Scientist: The target is the small subunit of glycerol dehydratase reactivation factor from Halalkalicoccus, possibly just one domain of it: MEYVSEPRASVASDGAVPHISIQYRGPKPTTVECIEYGIEEEGVPWRTRSVAEEPPSERTSTEIAYRAASDSGLKIGIGITPDGTHVIHHARLPPEEPIVRHYPATNSQARTIGTNAARLAKRMPLKPIE

The starting binder is a nanobody, numbered sequentially rather than by an antibody scheme: EVQLVESGGGVVQPGGSLRLSCAASGFSVSIDSMYWYRQAAGIERELIASITPLGKIHYVDSVKGRFTISRDNSENTMYLQMNSLRAEDTGLYYCAKPRKNGNPWDLLFGDNLYWGQGTLVTVSS

Here is the predicted structure of the unmutated complex.
């Protein structure tokens, strides 16, 4: 089962508009809405979807992020796994060399992950995750 | 004084082959990740191939199966074997390595890397 629930997208996003791809495995993380707000505030389109476990092995957050980046018209993906690991990746980087790997403890940290994904798309300096 | 010098570029017909070399000095090619980039006219440099110190290799889809990255530690040189060349492979080819204290996004933006001067590859009939 590839999807658990209906995908979410920013109101500016459609099939022709490139967007940042957010993908998570397992229960919807509480951080996802903070990430979406961070992207939205930077004015960049986004789409969120859940992805299923694919036997025989679990995909890591880095692998999910890389696949999300590969599906993204902006070539930027965010991957989230149930252990709370969050990864920002880019489709033009080597799969094992993501932009960010973080374990956010606060909504502010999660929002900054979204902000940084959007700033990456705009080639702007990334903010420290505090 | 880190230096990287690319060579082996030239003019070749579609379907042809070239082998690029990246001669390194001031460091060992075995201790850092090393990268090949290419730059077509009017386009930013793009990362096309990488090799890690442990020998893990990655290629972008557009060259996968046609290009092979390798290195020879005894000659302190990295190579890019390019087969089945196409017109869209035309461009200036650079090798690169990280500087100390770099960030992961440096690879994407081309910042904080050591670069060679490039070697020109022209694929035309």
């Amino acid at each position: 089962m590839e999807y658990v629930s209906e995908p979410r997208a920013s109101v500016a996003s459609d099939g022709a508009v490139p967007h940042i791809s957010i993908q998570y495995r397992g229960p919807k993380p509480t951080t996802v809405e903070c990430i979406e707000y961070g992207i939205e505030e930077e004015g960049v389109p986004w789409r969120t979807r859940s992805v299923a476990e694919e036997p025989p092995s679990e995909r890591t957050s880095t692998e999910i992020a890389y696949r999300a980046a590969s599906d993204s018209g902006l070539k930027i993906g965010i991957g989230i796994t149930p252990d709370g690991t969050h990864v920002i990746h880019h489709a033009r980087l080597p799969p094992e060399e993501p932009i960010v790997r973080h374990y956010p403890a606060t909504n502010s940290q999660a929002r900054t992950i979204g902000t940084n994904a959007a700033r990456l798309a705009k080639r702007m300096p990334l903010k420290p995750i505090e | 004084e880190v230096q990287l010098v690319e060579s082996g570029g030239g003019v070749v017909q579609p379907g042809g082959s070239l082998r690029l070399s990246c001669a390194a000095s001031g460091f060992s090619v075995s201790i850092d990740s090393m990268y090949w980039y290419r730059q077509a006219a009017g386009i930013e440099r793009e990362l096309i191939a990488s090799i890690t110190p442990l020998g893990k290799i990655h290629y972008v889809d557009s060259v996968k199966g046609r290009f092979t990255i390798s290195r020879d530690n005894s000659e302190n040189t990295m190579y890019l074997q390019m087969n089945s060349l196409r017109a869209e492979d035309t461009g200036l080819y650079y090798c690169a390595k990280p500087r100390k204290n770099g960030n992961p996004w440096d690879l994407l933006f081309g910042d904080n890397l050591y670069w060679g001067q490039g070697t020109l590859v022209t694929v035309s009939s």

Where do they meet?

Colleague: The binder's CDR2 lies against a target loop at Pro94, Pro95 and Glu96, while CDR3 covers a hydrophobic patch including target Leu93, Ile99, Leu120 and Leu126. Framework Glu44 and Glu46 form salt bridges with target Arg123 and Arg92, respectively. All structures and binding effects here are computed, not measured.

Scientist: What happens with Phe109 to Asp in CDR3?

Colleague: Phe109 rests against target Leu120 and Arg123. The mutant is predicted to bind much more weakly than the start, with no reliable placement on the target. Aspartate might seem a partner for arginine, but losing the ring and putting a charge beside leucine probably costs too much.

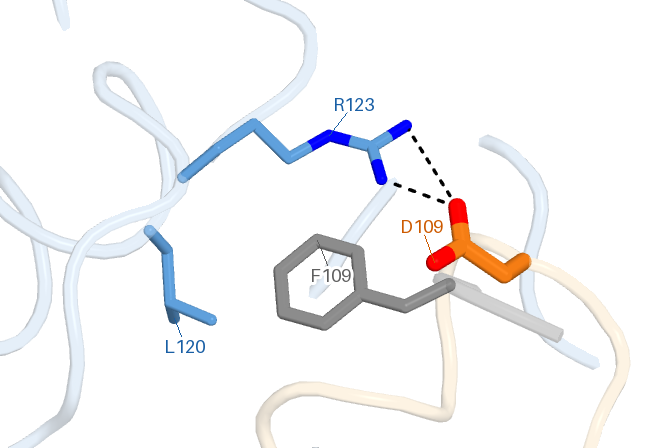
Phe109 to Asp near target Leu120 and Arg123, with the old side chain gray, the new one orange and target residues blue. Dashes in these pictures mark polar contacts in a single prediction; a bond that most other predictions lack is treated as absent in the text.

Scientist: And Pro104 to Ala, in the same loop?

Colleague: Pro104 touches target Ile99. Predicted binding is improved, making this the running best. Ala104 reaches target Leu93 as well, and binder Trp105 shifts from target Ile99 to Leu120 and Arg123. Binder Tyr35 loses its hydrogen bond to target Glu97, and binder Leu107 leaves target Leu93. Removing proline's constraint may let CDR3 settle better.

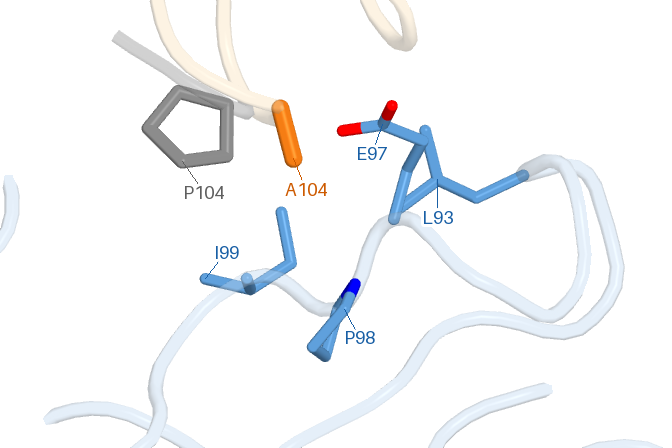
Pro104 to Ala, with target Leu93 and Ile99.

Scientist: What about Leu107 to Lys?

Colleague: This CDR3 leucine now lies against target Glu97. Predicted binding is reduced, so leucine stays. Lysine does form a salt bridge with that glutamate, but contacts shift elsewhere: binder Leu47 leaves target Pro94, and binder His58 trades target Pro95 for Arg92 and Leu93. The charge pair may not repay that rearrangement.

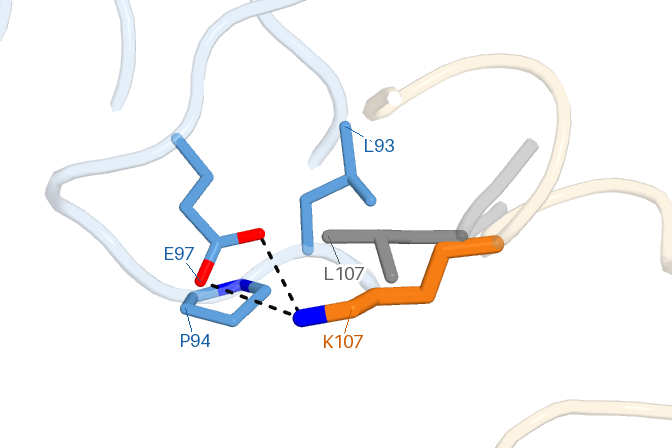
Leu107 to Lys, beside target Leu93, Pro94 and Glu97.

Scientist: In CDR2, how does His58 to Phe fare?

Colleague: His58 sits on target Pro94 and Pro95. The mutant is predicted to bind more tightly and becomes the running best. Phenylalanine keeps both prolines and adds target Arg92 and Leu93, so a larger, less polar ring seems to suit this stretch.

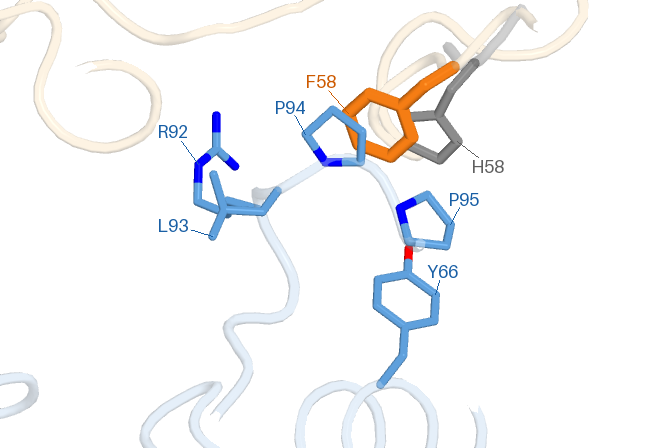
His58 to Phe, with target Tyr66 and Arg92 through Pro95.

Scientist: Suppose Leu107 to Tyr comes with Phe109 to Gln?

Colleague: Leu107 contacts target Glu97, and Phe109 target Leu120 and Arg123. Predicted binding is greatly reduced, and neither edit is kept. No dependable pose emerges. Another polar replacement for Phe109 is a plausible cause, though the tyrosine could contribute.

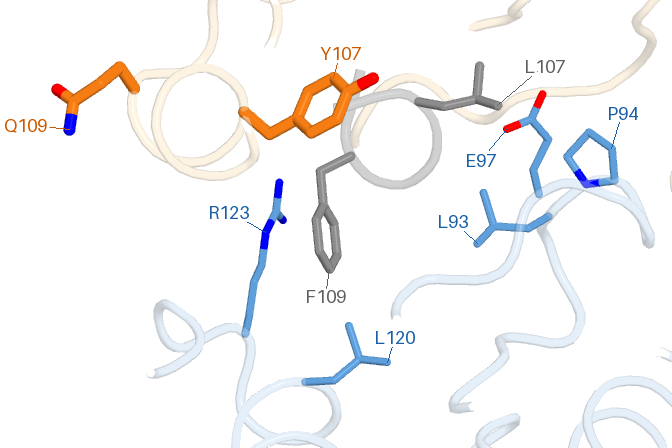
Leu107 to Tyr and Phe109 to Gln, overlaid on the earlier pose near target Glu97, Leu120 and Arg123.

Scientist: What does Trp105 to Glu do?

Colleague: This CDR3 tryptophan spans target Leu120, Arg123, Met124 and Leu126. The mutant is predicted to bind more weakly and is dropped. Of those contacts, only Leu126 remains. A short, charged side chain is probably a poor cover for this largely nonpolar surface.

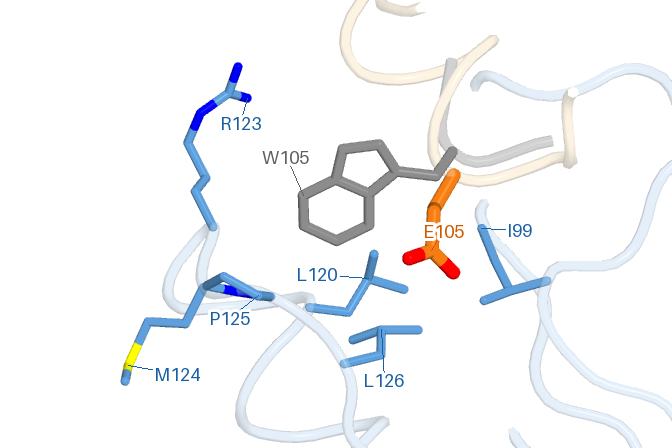
Trp105 to Glu, facing target Leu120, Arg123, Met124 and Leu126.

Scientist: How about Thr52 to Asn in CDR2, with Pro98 to Lys in CDR3?

Colleague: Thr52 only grazes target Glu96, and binder Pro98 has no lasting contact. Predicted binding is improved, and both edits carry forward. Asn52 hydrogen-bonds to target Glu96, although binder Lys56 stops packing there. Lys98 forms a salt bridge with target Glu97, which also regains its hydrogen bond from binder Tyr35. Both new side chains suit an acidic loop, so either could be responsible.

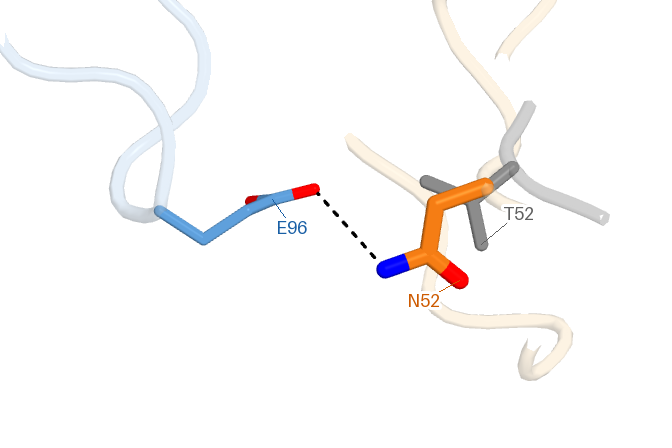
Thr52 to Asn, next to target Glu96.

Scientist: And Ala104 to Phe together with Trp105 to Met?

Colleague: Ala104 touches target Leu93 and Ile99, while Trp105 covers target Leu120, Arg123, Met124 and Leu126. This pair is predicted to bind far more weakly, so the running best stands. Phe104 meets target Ile99, Val100 and Leu126 but leaves Leu93, and Met105 retains only target Leu120 and Leu126. The added bulk may displace CDR3, though this mutant cannot separate the edits.

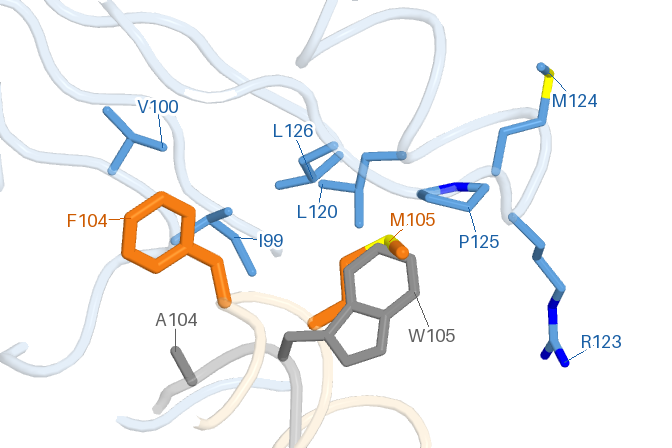
Ala104 to Phe and Trp105 to Met, among target Ile99, Val100, Leu120 and Leu126.

Scientist: What comes of Ser33 to Tyr in CDR1?

Colleague: Ser33 just brushes target Glu97. Predicted binding is reduced, and serine is retained. Tyrosine packs against that glutamate, and the added contact doesn't explain the loss.

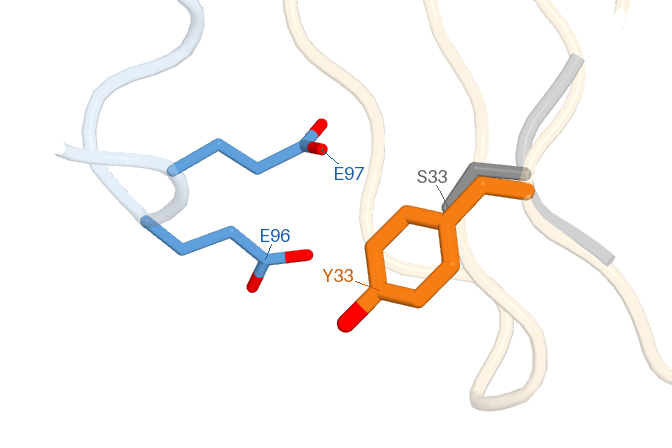
Ser33 to Tyr, near target Glu96 and Glu97.

Scientist: What if Phe58 to Tyr accompanies Trp105 to Met?

Colleague: Phe58 now rests on target Leu93, Pro94 and Pro95, and Trp105 on its patch around target Leu120. Predicted binding is essentially unchanged, so neither is adopted. Tyr58 keeps the same partners, Met105 touches target Ile99, Leu120 and Leu126, and binder Leu108 loses target Leu93. Methionine looks tolerable here, which casts suspicion on Phe104 in the earlier pair.

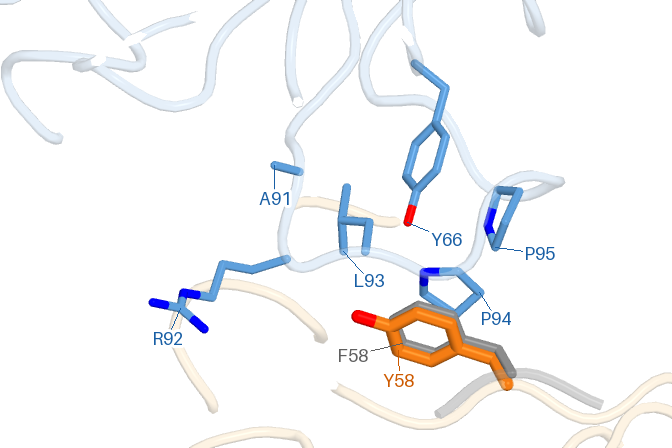
Phe58 to Tyr, with target Leu93, Pro94 and Pro95.

Scientist: And Trp105 to Val with Leu107 to Asn?

Colleague: Trp105 covers that same patch, and Leu107 currently contacts target Leu93 and Glu97. Predicted binding is sharply reduced, and both are discarded. The binder cannot be placed with confidence. Shrinking one hydrophobic side chain while making another polar may remove too much of CDR3's packing surface.

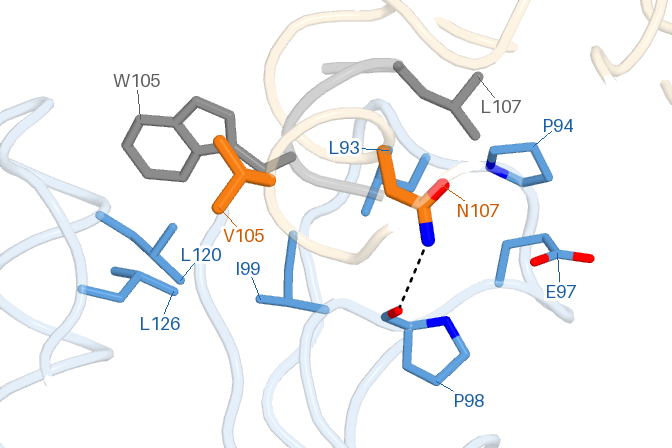
Trp105 to Val and Leu107 to Asn, with target Leu93, Glu97, Leu120 and Leu126.

Scientist: How does Trp105 to Phe do alone?

Colleague: Tryptophan again starts on target Leu120, Arg123, Met124 and Leu126. Predicted binding is about the same, and Trp105 stays. Phenylalanine holds only the leucines, suggesting that covering them is what matters most here.

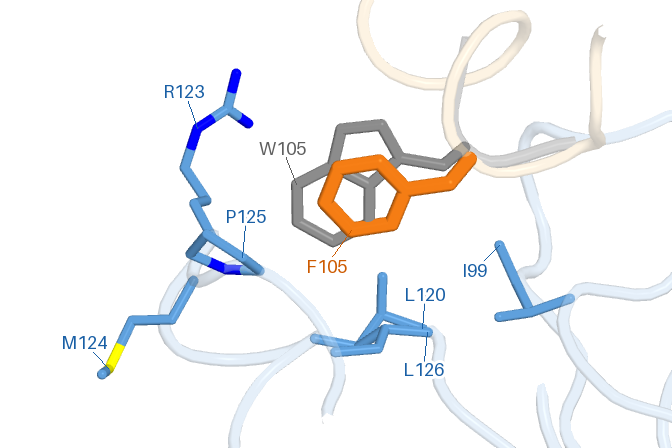
Trp105 to Phe, beside target Leu120, Arg123, Met124 and Leu126.

Scientist: What about Phe58 to Asn plus Phe109 to Asp?

Colleague: Phe58 lies along target Leu93 through Pro95, and Phe109 against target Leu120 and Arg123. The mutant is predicted to bind much more weakly and is set aside, with no trustworthy pose. Asp109 alone was already very damaging, so this says little about Asn58.

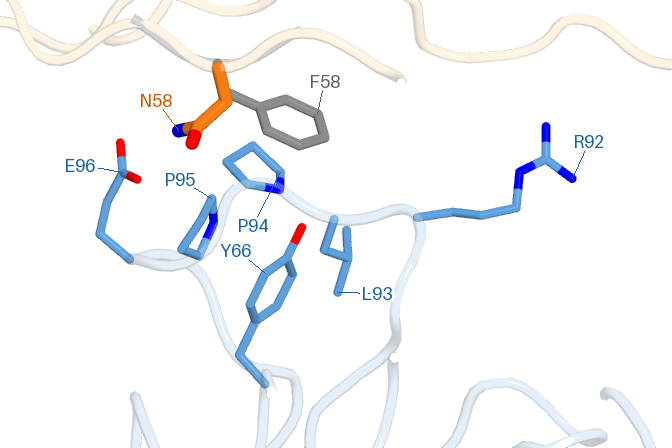
Phe58 to Asn, overlaid on the earlier pose near target Arg92 through Glu96.

Scientist: And Phe58 to Val by itself?

Colleague: The ring contacts target Leu93, Pro94 and Pro95. Predicted binding is greatly reduced, so phenylalanine remains. Valine keeps the prolines but misses the leucine, and binder Leu107 loses target Glu97. Being hydrophobic is apparently insufficient without the ring's reach.

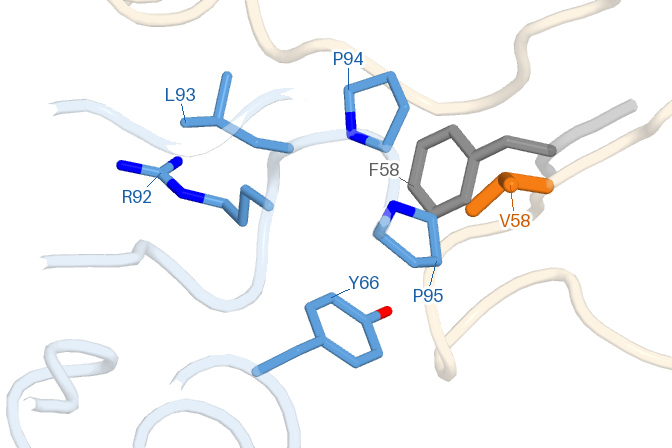
Phe58 to Val, facing target Leu93, Pro94 and Pro95.

Scientist: What follows from Lys56 to Arg in CDR2 and Asn101 to Gly in CDR3?

Colleague: Lys56 now only skims target Glu96, and Asn101 has no persistent contact. Predicted binding is effectively unchanged, leaving the running best in place. Neither replacement engages the target steadily, which may be why.

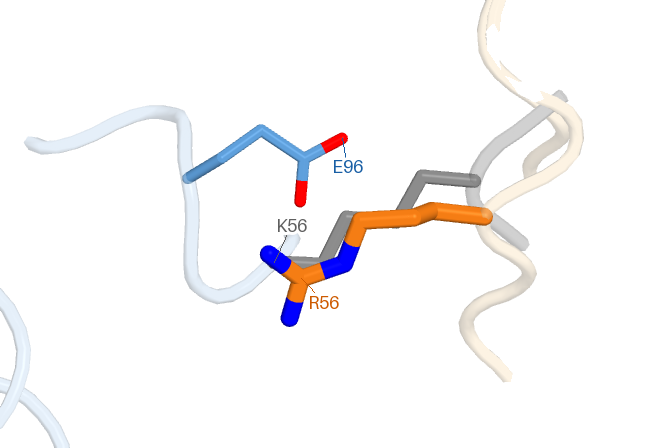
Lys56 to Arg, with target Glu96.

Scientist: And Lys100 to Pro with Asp111 to Thr, both in CDR3?

Colleague: Neither residue holds a steady contact with the target. The mutant is predicted to bind more tightly and becomes the running best. The new residues make no steady contacts either, so the reason is unclear. Proline might stiffen the loop, or removing the charges might alter its shape, but neither edit is isolated.

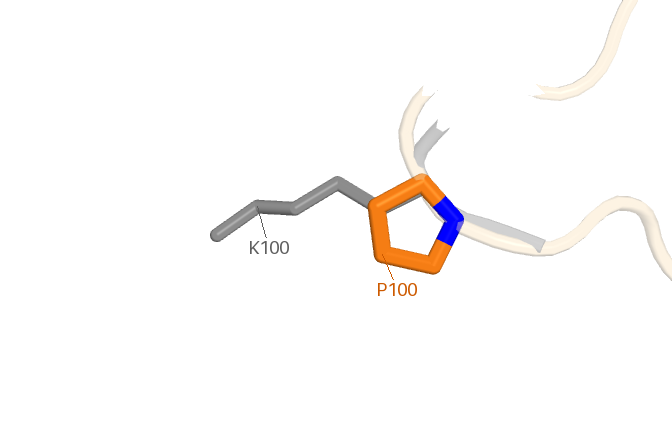
Lys100 to Pro, with no target residue close enough to draw.

Scientist: Which design is best overall?

Colleague: That one, combining Thr52 to Asn, His58 to Phe, Pro98 to Lys, Lys100 to Pro, Pro104 to Ala and Asp111 to Thr. It is predicted to bind far more tightly than the start, with a confidently modelled interface: EVQLVESGGGVVQPGGSLRLSCAASGFSVSIDSMYWYRQAAGIERELIASINPLGKIFYVDSVKGRFTISRDNSENTMYLQMNSLRAEDTGLYYCAKKRPNGNAWDLLFGTNLYWGQGTLVTVSS

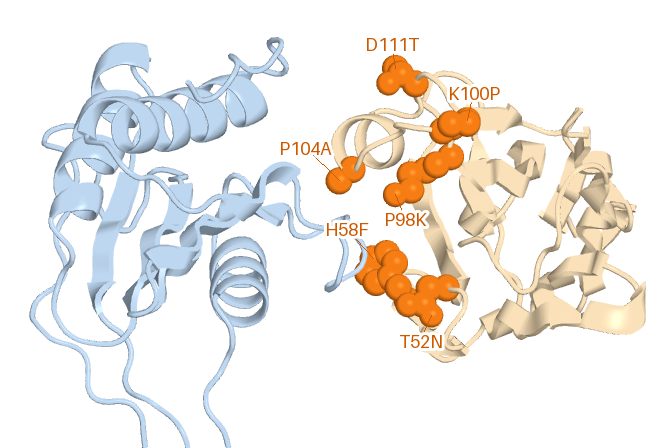
The final complex, with the target pale blue, the binder pale orange and side chains that differ from the start as orange spheres.

Scientist: So what does this target want from a binder?

Colleague: The predictions favor hydrophobic packing flanked by polar partners. On the binder, that means an aromatic ring at 58 over target Leu93 through Pro95, phenylalanine at 109 against target Leu120 and Arg123, and a sizeable nonpolar residue at 105, such as tryptophan or phenylalanine, over target Leu120 and Leu126. Alanine suits 104, and leucines at 107 and 108 complete the packing.

Around that core, binder Asn52 and Lys98, favored as a pair, meet target Glu96 and Glu97 alongside binder Tyr35, while the framework glutamates keep their arginine partners. Binder Pro100 and Thr111 are also favored together, without steady contact.

The predictions disfavor acidic residues at binder positions 105 and 109, valine at 58, lysine at 107, tyrosine at 33 and probably bulk at 104. A new salt bridge or contact does not by itself ensure tighter predicted binding.